The binder, a nanobody, covered a mostly nonpolar patch of strand and loop on its target, a response regulatory domain-containing protein. An exposed tyrosine lay in this patch, with an arginine from a neighbouring helix at its edge.

Target sequence: MTATILLIDDNAVQVATRQAILRRAGYYAIAVLNPKQALDQFQGSGFAAPIDLVITDHIMPGMNGSEFVSQLRQTQPLLPVLVISGLEEAEDEYTGLNVLFRLKPLPPDNLLASVDSLVAHPA

Starting binder: QVQLVESGGGMVQPGGSLRLSCAASGFTFSNYDMVWVRRAPGKGPEWVSSIDPDSRFTLYADSVKGRFTISRDNAKNTLYLQMNSLKPEDTALYYCAKVDGIIIVLLSDWGQGTQVTVSS

Predicted complex (target, then binder):
């Protein structure tokens, strides 16, 4: 079964690059530029497929990654989450939210290793 | 202007088959993920199936897996849904949608829909 990954990132170039890396590696990847819209999709009409892993950036306009994950956990306590951040100190904001935190730059091989770990051994 | 026109619905007995078509225009069809979504009477939308531009990924809701097949013909700008072993619970208005997988994962440009009714 193909794992489906939701990418949340306000940077269109970065998200397109990550989507291409994931699709080439055999994952179905869906990209969303707006974290609030992603939350609405979990509650409403849904995504183009059920989500097995969320990958979110930390710094995003209107709602940062920690705010997004905090709200996600209200209805999705076990859904695997990978956070990618340029700010090492941001990791503290995810305490208790059950995420895997990685610093930028995150090379393709390291991205894929993190994803493989999370989809193979969901919490 | 993006246009999606669904066709192929109708009334069919349980166990029957239908093939839905979605004719696309106003965008480069071969660049986009496409989905089928259905809306049963009195219910919200339910995702049915997805396909990527190159047909490398085809995905199905558990309720239709093994019975429905999504496909596309990029030369004809057409999306298909082959529906076999139809059940009364498959009765719904079926929509195709373009998914903008780079910028927004949304069912942003819905078609008109085609009605499928499964009854004795």
């Amino acid at each position: 079964m193909t794992a489906t990954i939701l990418l949340i990132d306000d940077n269109a170039v970065q998200v397109a690059t990550r989507q291409a890396i994931l699709r080439r590696a055999g994952y179905y990847a869906i990209a969303v530029l707006n974290p609030k819209q992603a939350l609405d999709q979990f509650q409403g009409s849904g995504f183009a497929a059920p989500i097995d892993l969320v990958i979110t950036d930390h710094i995003m306009p209107g709602m940062n990654g920690s705010e997004f994950v905090s709200q996600l956990r209200q209805t999705q306590p076990l859904l695997p989450v990978l956070v990618i951040s340029g700010l090492e100190e941001a990791e503290d904001e995810y305490t208790g939210l059950n995420v895997l935190f990685r610093l930028k730059p995150l090379p393709p091989d390291n991205l894929l290793a993190s994803v493989d770990s999370l989809v193979a051994h969901p919490a | 202007q993006v246009q999606l026109v669904e066709s192929g619905g109708g009334m069919v007995q349980p166990g029957g088959s239908l093939r839905l078509s979605c004719a696309a225009s106003g965008f480069t069809f071969s660049n986009y993920d496409m989905v089928w979504v259905r809306r049963a009477p009195g219910k919200g939308p339910e995702w049915v199936s997805s396909i990527d531009p190159d047909s490398r990924f085809t995905l199905y809701a558990d309720s239709v897996k093994g019975r429905f097949t999504i496909s596309r013909d990029n030369a004809k700008n057409t999306l298909y849904l082959q529906m076999n072993s139809l059940k009364p619970e498959d009765t719904a208005l079926y929509y195709c949608a373009k998914v903008d997988g780079i910028i927004i994962v949304l069912l942003s440009d819905w078609g008109q829909g085609t009605q499928v009714t499964v009854s004795s």

All structures and binding effects here were computed, and would need experiments to confirm them. Numbering runs sequentially along each chain and follows no antibody scheme.

At the start, binder Asp33 and Phe57 engaged target Arg23 and Tyr28, while binder Val35, Trp47, Ser50 and Val99 gathered around target Ala48. Each step mutated the parent, the best binder up to that point.

## Step 1: CDR2

Asp52Ser and Phe57Trp replaced an aspartate grazing target Arg23 and Tyr28 and a ring resting against target Thr2, Arg23 and Gly26 through Tyr28. The predicted effect was strongly negative, and the parent stayed. No reliable pose emerged; the indole may have been too large, or the lost charge useful near Arg23.

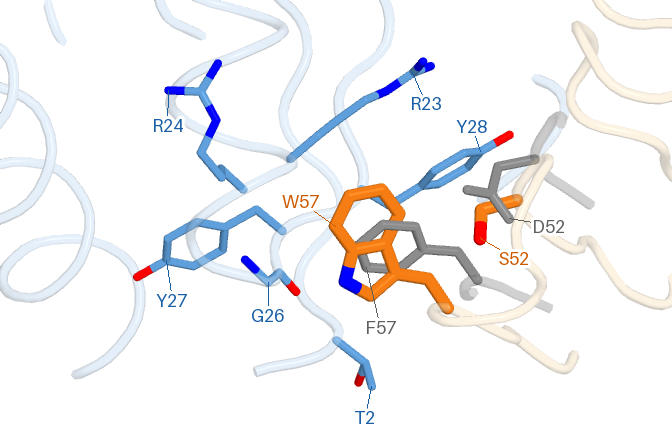
Phe57Trp and Asp52Ser near target Arg23 and Tyr28, with old side chains gray, new ones orange and target residues blue. Each close-up shows one of several predicted models, with close polar atoms joined by dashes; some don't hold up in repeat predictions, and the text doesn't count them.

## Step 2: all three CDRs

The mutations were Asp33Glu, Ser50Asn, Pro53Thr and Leu106Ile. Asp33 had formed a salt bridge with target Arg23 and a hydrogen bond to Tyr28, and Ser50 had bonded to the target's Ala48 backbone; the others touched little. With a strongly negative predicted effect, the variant was dropped. Its placement was uncertain, perhaps because longer side chains spoiled those polar contacts.

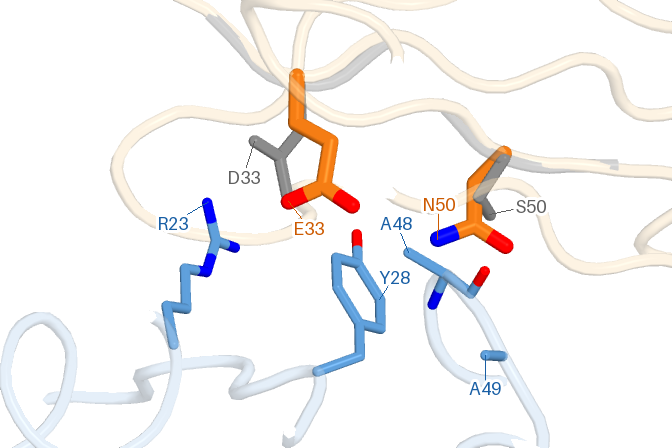
Asp33Glu and Ser50Asn overlaid on the parent's pose, near target Arg23, Tyr28 and Ala48.

## Step 3: CDR2 and CDR3

Ser50Thr came with Ile103Thr, Ile104Met and Leu107Phe. Ser50 had bonded to target Ala48, the isoleucines had brushed target Ala31 and Val32, and Leu107 had skimmed target Ser45. The predicted effect was positive, and this became the parent.

Thr50 kept the hydrogen bond and added packing against target Tyr28, while the mutated CDR3 residues still touched only lightly. Threonine's extra methyl group plausibly helped, though it was not tested alone.

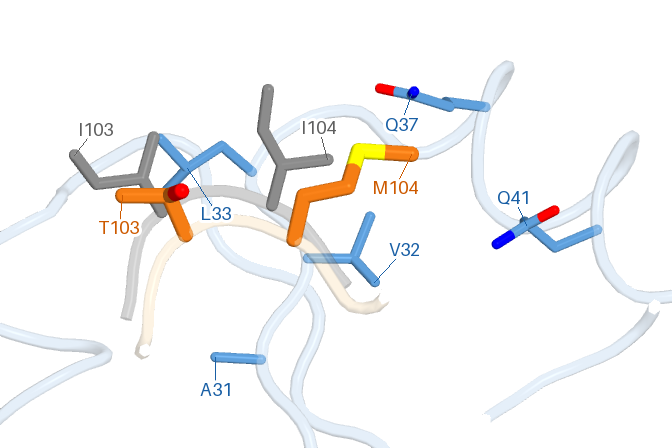
Ile104Met and Ile103Thr near target Ala31, Val32 and Gln41.

## Step 4: CDR3

Thr103Asn and Leu106Lys changed a threonine just reaching target Ala31 and a leucine with no lasting partner. The pair had a positive predicted effect and was carried forward. Asn103 lay against target Leu33 and hydrogen-bonded to its backbone, whereas Lys106 only grazed target Gln41. The amide's longer reach may have explained the gain.

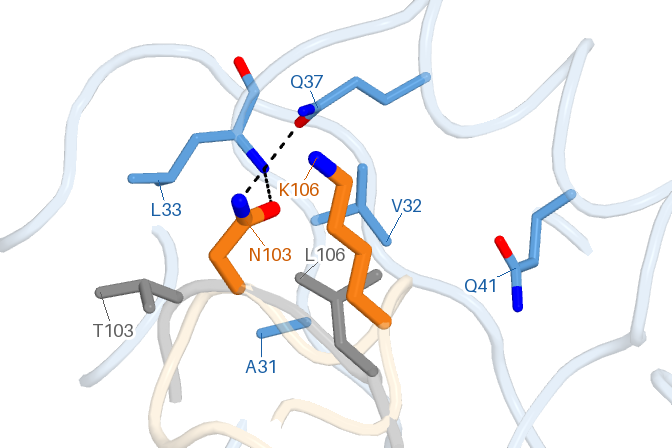
Thr103Asn and Leu106Lys near target Leu33 and Gln41.

## Step 5: all three CDRs

This step combined Asp33Trp, Arg56His, Phe57Leu and Val105His. Asp33 and Phe57 had held target Arg23 and Tyr28, Arg56 had bonded to the target backbone at Arg23 and Arg24, and Val105 had met target Val32, Gln37 and Gln41. The predicted effect was large and negative, so none was kept. The complex could not be modelled reliably, with the removal of Asp33's charge one likely cause.

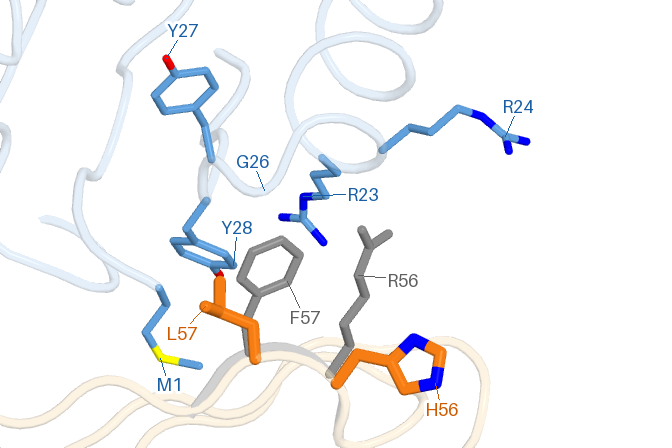
Phe57Leu and Arg56His overlaid on the parent's pose, near target Arg23, Arg24 and Tyr28.

## Step 6: all three CDRs

Asp33Glu, Leu59Phe, Asn103Tyr and Val105Glu altered residues contacting target Arg23, Tyr28, Leu33 and Val32, respectively. The parent remained, as the predicted effect was strongly negative. No dependable pose was found. Glutamate may have misplaced the charge at binder position 33 and suited the nonpolar contact at 105 poorly.

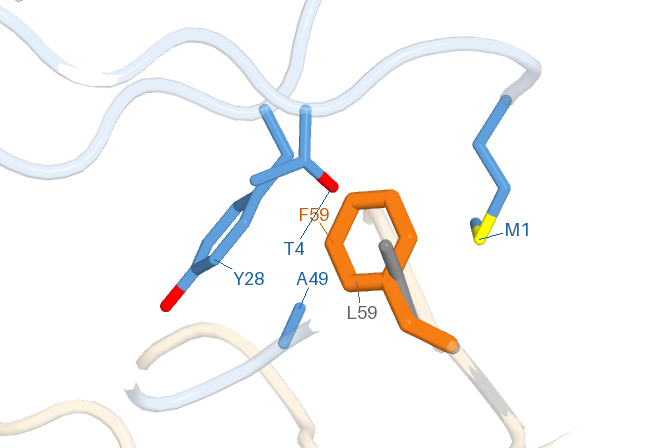
Leu59Phe overlaid on the parent's pose, near target Thr4, Tyr28 and Ala49.

## Step 7: all three CDRs

Val35Ser, Thr50Ser, Val105Gly and Phe107Leu each shortened a side chain. Val35 had packed against target Ala48, Thr50 against Tyr28 and Ala48, Val105 against Val32 and Gln37, and Phe107 against Phe47 and Ala48. The predicted effect was negative, and the variant was set aside.

Hydrogen bonds to target Ala48 and Gln41 survived, but packing thinned at every mutated site. New contacts from binder Met104 and Lys106 apparently did not compensate.

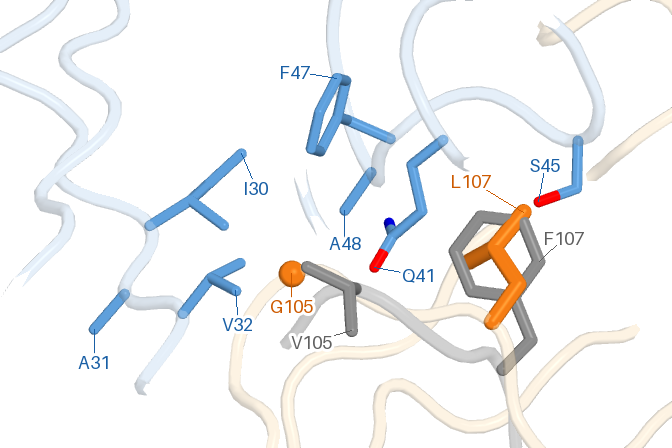
Val105Gly and Phe107Leu near target Val32, Phe47 and Ala48.

## Step 8: CDR3

Val105Gly and Phe107Leu were now combined with Lys106Leu. In the parent, Val105 lay against target Val32 and Gln37, Phe107 covered target Phe47 and Ala48, and Lys106 hardly reached target Gln41. A positive predicted effect made this the new parent.

Leu106 settled against target Val32, Gln37, Gln41 and Phe47. Main-chain hydrogen bonds joined Gly105 to target Ala31 and Ala48, and Leu107 to target Gly46, although binder Trp47 lost its packing against Ala48. Glycine probably let the loop lie closer while Leu106 took over valine's nonpolar role. The contrast with step 7 could reflect Leu106, the retained Val35 and Thr50, or both.

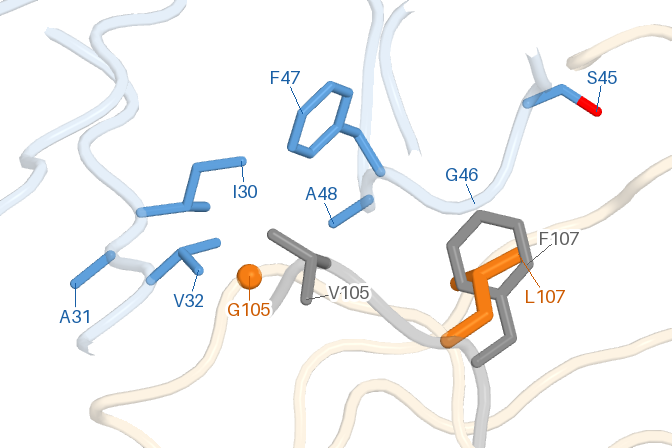
Val105Gly and Phe107Leu near target Ala31, Gly46 and Ala48, with the old binder overlaid on the new pose.

## Step 9: CDR1 and CDR3

Asp33Tyr and Gly105Ile replaced the salt-bridge partner of target Arg23 and the glycine bonded to target Ala31 and Ala48. Their predicted effect was strongly negative, and both were discarded. The binder found no convincing placement, plausibly through lost charge pairing and crowding of the backbone.

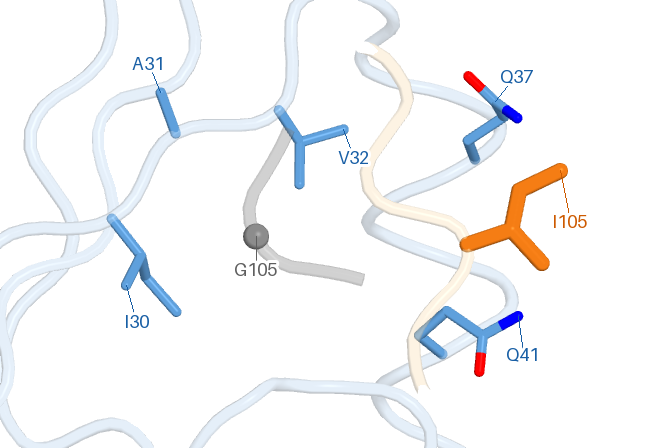
Gly105Ile overlaid on the parent's pose, near target Ile30, Ala31 and Val32.

## Step 10: CDR2 and CDR3

Phe57Tyr added a hydroxyl to the ring spanning target Arg23 and Tyr28, and Gly105Ile added bulk beside target Ala31 and Ala48. The predicted effect was heavily negative, leaving the parent unchanged.

Tyr57 bonded to the target's Arg23 backbone but stopped packing against Arg23, Tyr27 and Tyr28. Ile105 touched target Phe47 and Ala48 without glycine's hydrogen bonds, and binder Leu106 lost target Val32 and Gln41. The branched side chain seemed to displace the loop, though either mutation could have contributed.

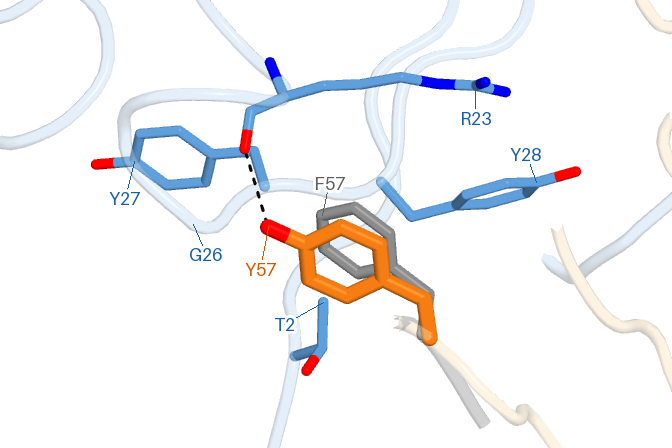
Phe57Tyr near target Thr2, Arg23 and Gly26.

## Step 11: CDR2 and CDR3

Thr50Ser, Asn103Ile, Gly105Ser and Leu107Pro were made together. Asn103 now sat loosely between a target helix and strand, while the others bonded to the target backbone. The set was rejected for a strongly negative predicted effect. Its pose was unresolved; proline lacks an amide hydrogen and may have broken the link to target Gly46.

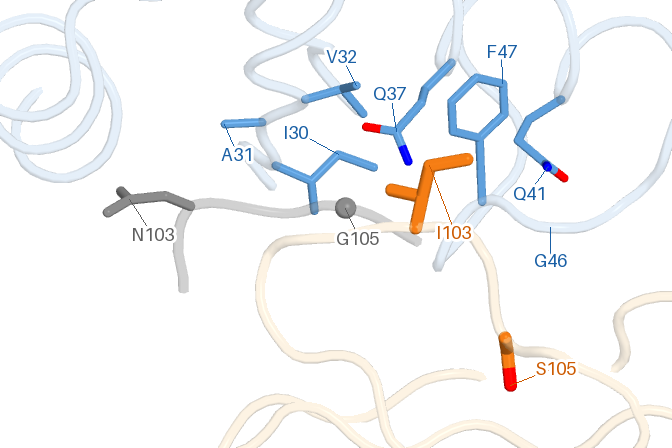
Asn103Ile and Gly105Ser overlaid on the parent's pose, near target Ala31, Val32 and Phe47.

## Step 12: all three CDRs

Asp33Trp, Thr50Phe, Asn103Lys and Gly105Trp enlarged the loosely held asparagine and residues bonded to target Arg23, Tyr28, Ala31 and Ala48. The predicted effect was severely negative, and the parent stood. No trustworthy complex resulted, probably because aromatic rings could not fit these close polar contacts.

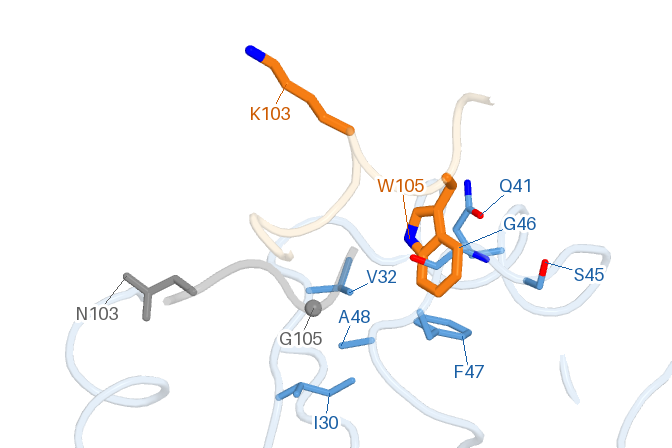
Gly105Trp and Asn103Lys overlaid on the parent's pose, near target Val32, Phe47 and Ala48.

## Step 13: CDR2 and CDR3

The mutations were Thr50Asn, Val99Trp, Ile102Lys and Gly105Trp. Ile102's backbone had bonded to target Gln19, and the others had all contacted target Ala48. A large negative predicted effect ruled the variant out. The binding mode was uncertain, and the tryptophans may have overfilled the space around Ala48.

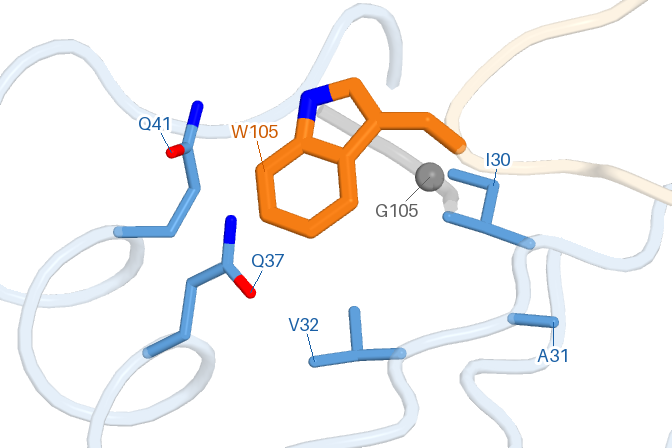
Gly105Trp near target Ile30, Ala31 and Val32.

## Step 14: CDR2

Thr50Phe and Leu59His changed residues that both leaned on target Tyr28, with Thr50 also bonding to target Ala48 and Leu59 reaching target Thr2. The predicted effect was strongly negative, and neither was retained. No clear pose remained. Phenylalanine could not supply threonine's hydrogen bond, and histidine was perhaps too polar to replace leucine.

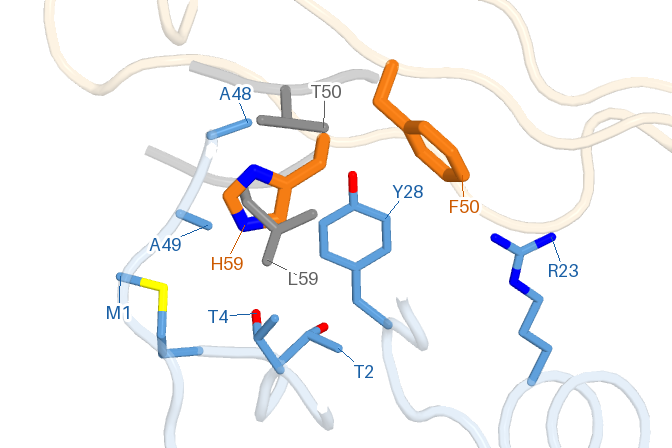
Leu59His and Thr50Phe near target Thr2, Tyr28 and Ala48.

## Step 15: all three CDRs

Val35Ser and Thr50Ser, at contacts with target Ala48, accompanied Asn103Ile and Leu107Ile. Asn103 had brushed target Leu33 and its surroundings, and Leu107 had covered target Gly46 and Phe47. The parent was kept after a strongly negative predicted effect.

Both serines bonded to the target's Ala48 backbone, and Ile103 packed against Leu33. However, Ser35, Ser50 and Ile107 gave up packing against target Ala48, Tyr28 and Phe47, respectively, which likely outweighed the gains.

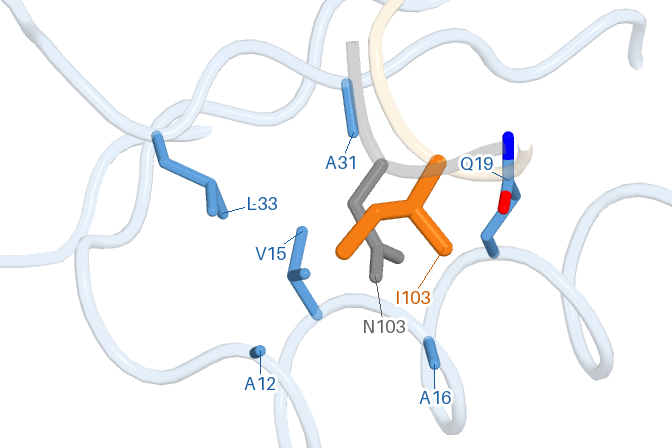
Asn103Ile near target Val15, Gln19 and Leu33.

## Step 16: CDR1 and CDR2

Asp33Glu, Asp52Tyr and Phe57Arg all changed residues facing target Arg23 and Tyr28. Their predicted effect was strongly negative, and they were not adopted. The binder could not be placed with confidence; an added arginine and a lost aspartate may have made it repel target Arg23.

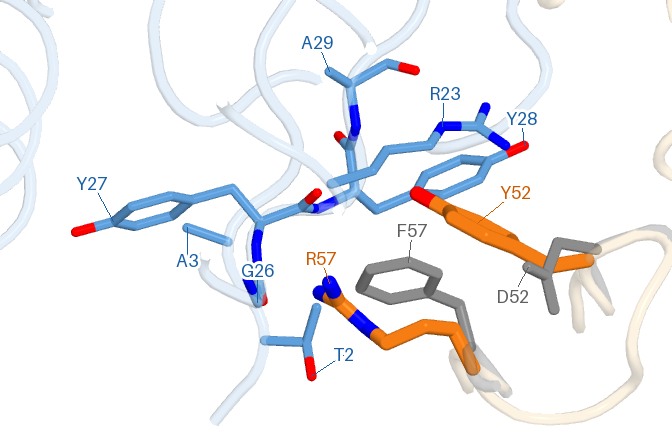
Phe57Arg and Asp52Tyr overlaid on the parent's pose, near target Arg23, Tyr27 and Tyr28.

## What the predictions favored

The step 8 design ranked best, with predicted binding far better than the start. It carried Ser50Thr, Ile103Asn, Ile104Met and Val105Gly, positions 106 and 107 having returned to leucine.

Final binder: QVQLVESGGGMVQPGGSLRLSCAASGFTFSNYDMVWVRRAPGKGPEWVSTIDPDSRFTLYADSVKGRFTISRDNAKNTLYLQMNSLKPEDTALYYCAKVDGINMGLLSDWGQGTQVTVSS

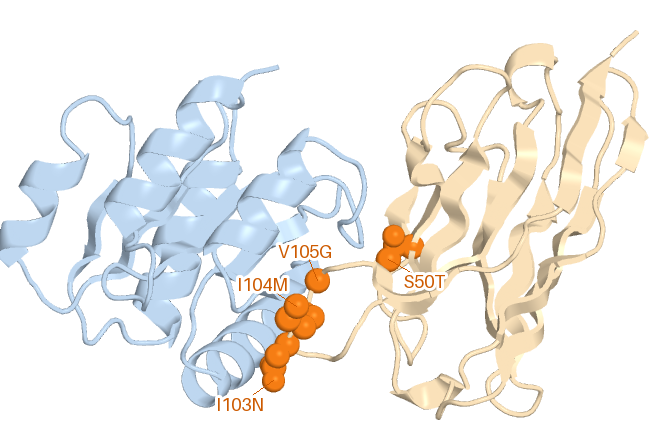
The final complex, with the target pale blue, the binder pale orange and side chains differing from the start as orange spheres.

Around target Arg23 and Tyr28, the predictions favored a short acid at binder position 33, phenylalanine at 57 and leucine at 59. Around target Ala48, they favored compact binder residues, Val35, Thr50 and Val99, beside framework Trp47, with threonine providing both packing and a hydrogen bond. In CDR3 they favored main-chain bonds from Met104, Gly105 and Leu107 to the target backbone, with Leu106 covering target Val32 and Phe47. Glycine at 105 featured in a gain only alongside that leucine.

The predictions disfavored variants that replaced Asp33 or Phe57, put anything larger than threonine at 50, placed serines at both 35 and 50, or restored a side chain at 105 once the backbones had paired. Because every step combined mutations, these single-position preferences remain inferences.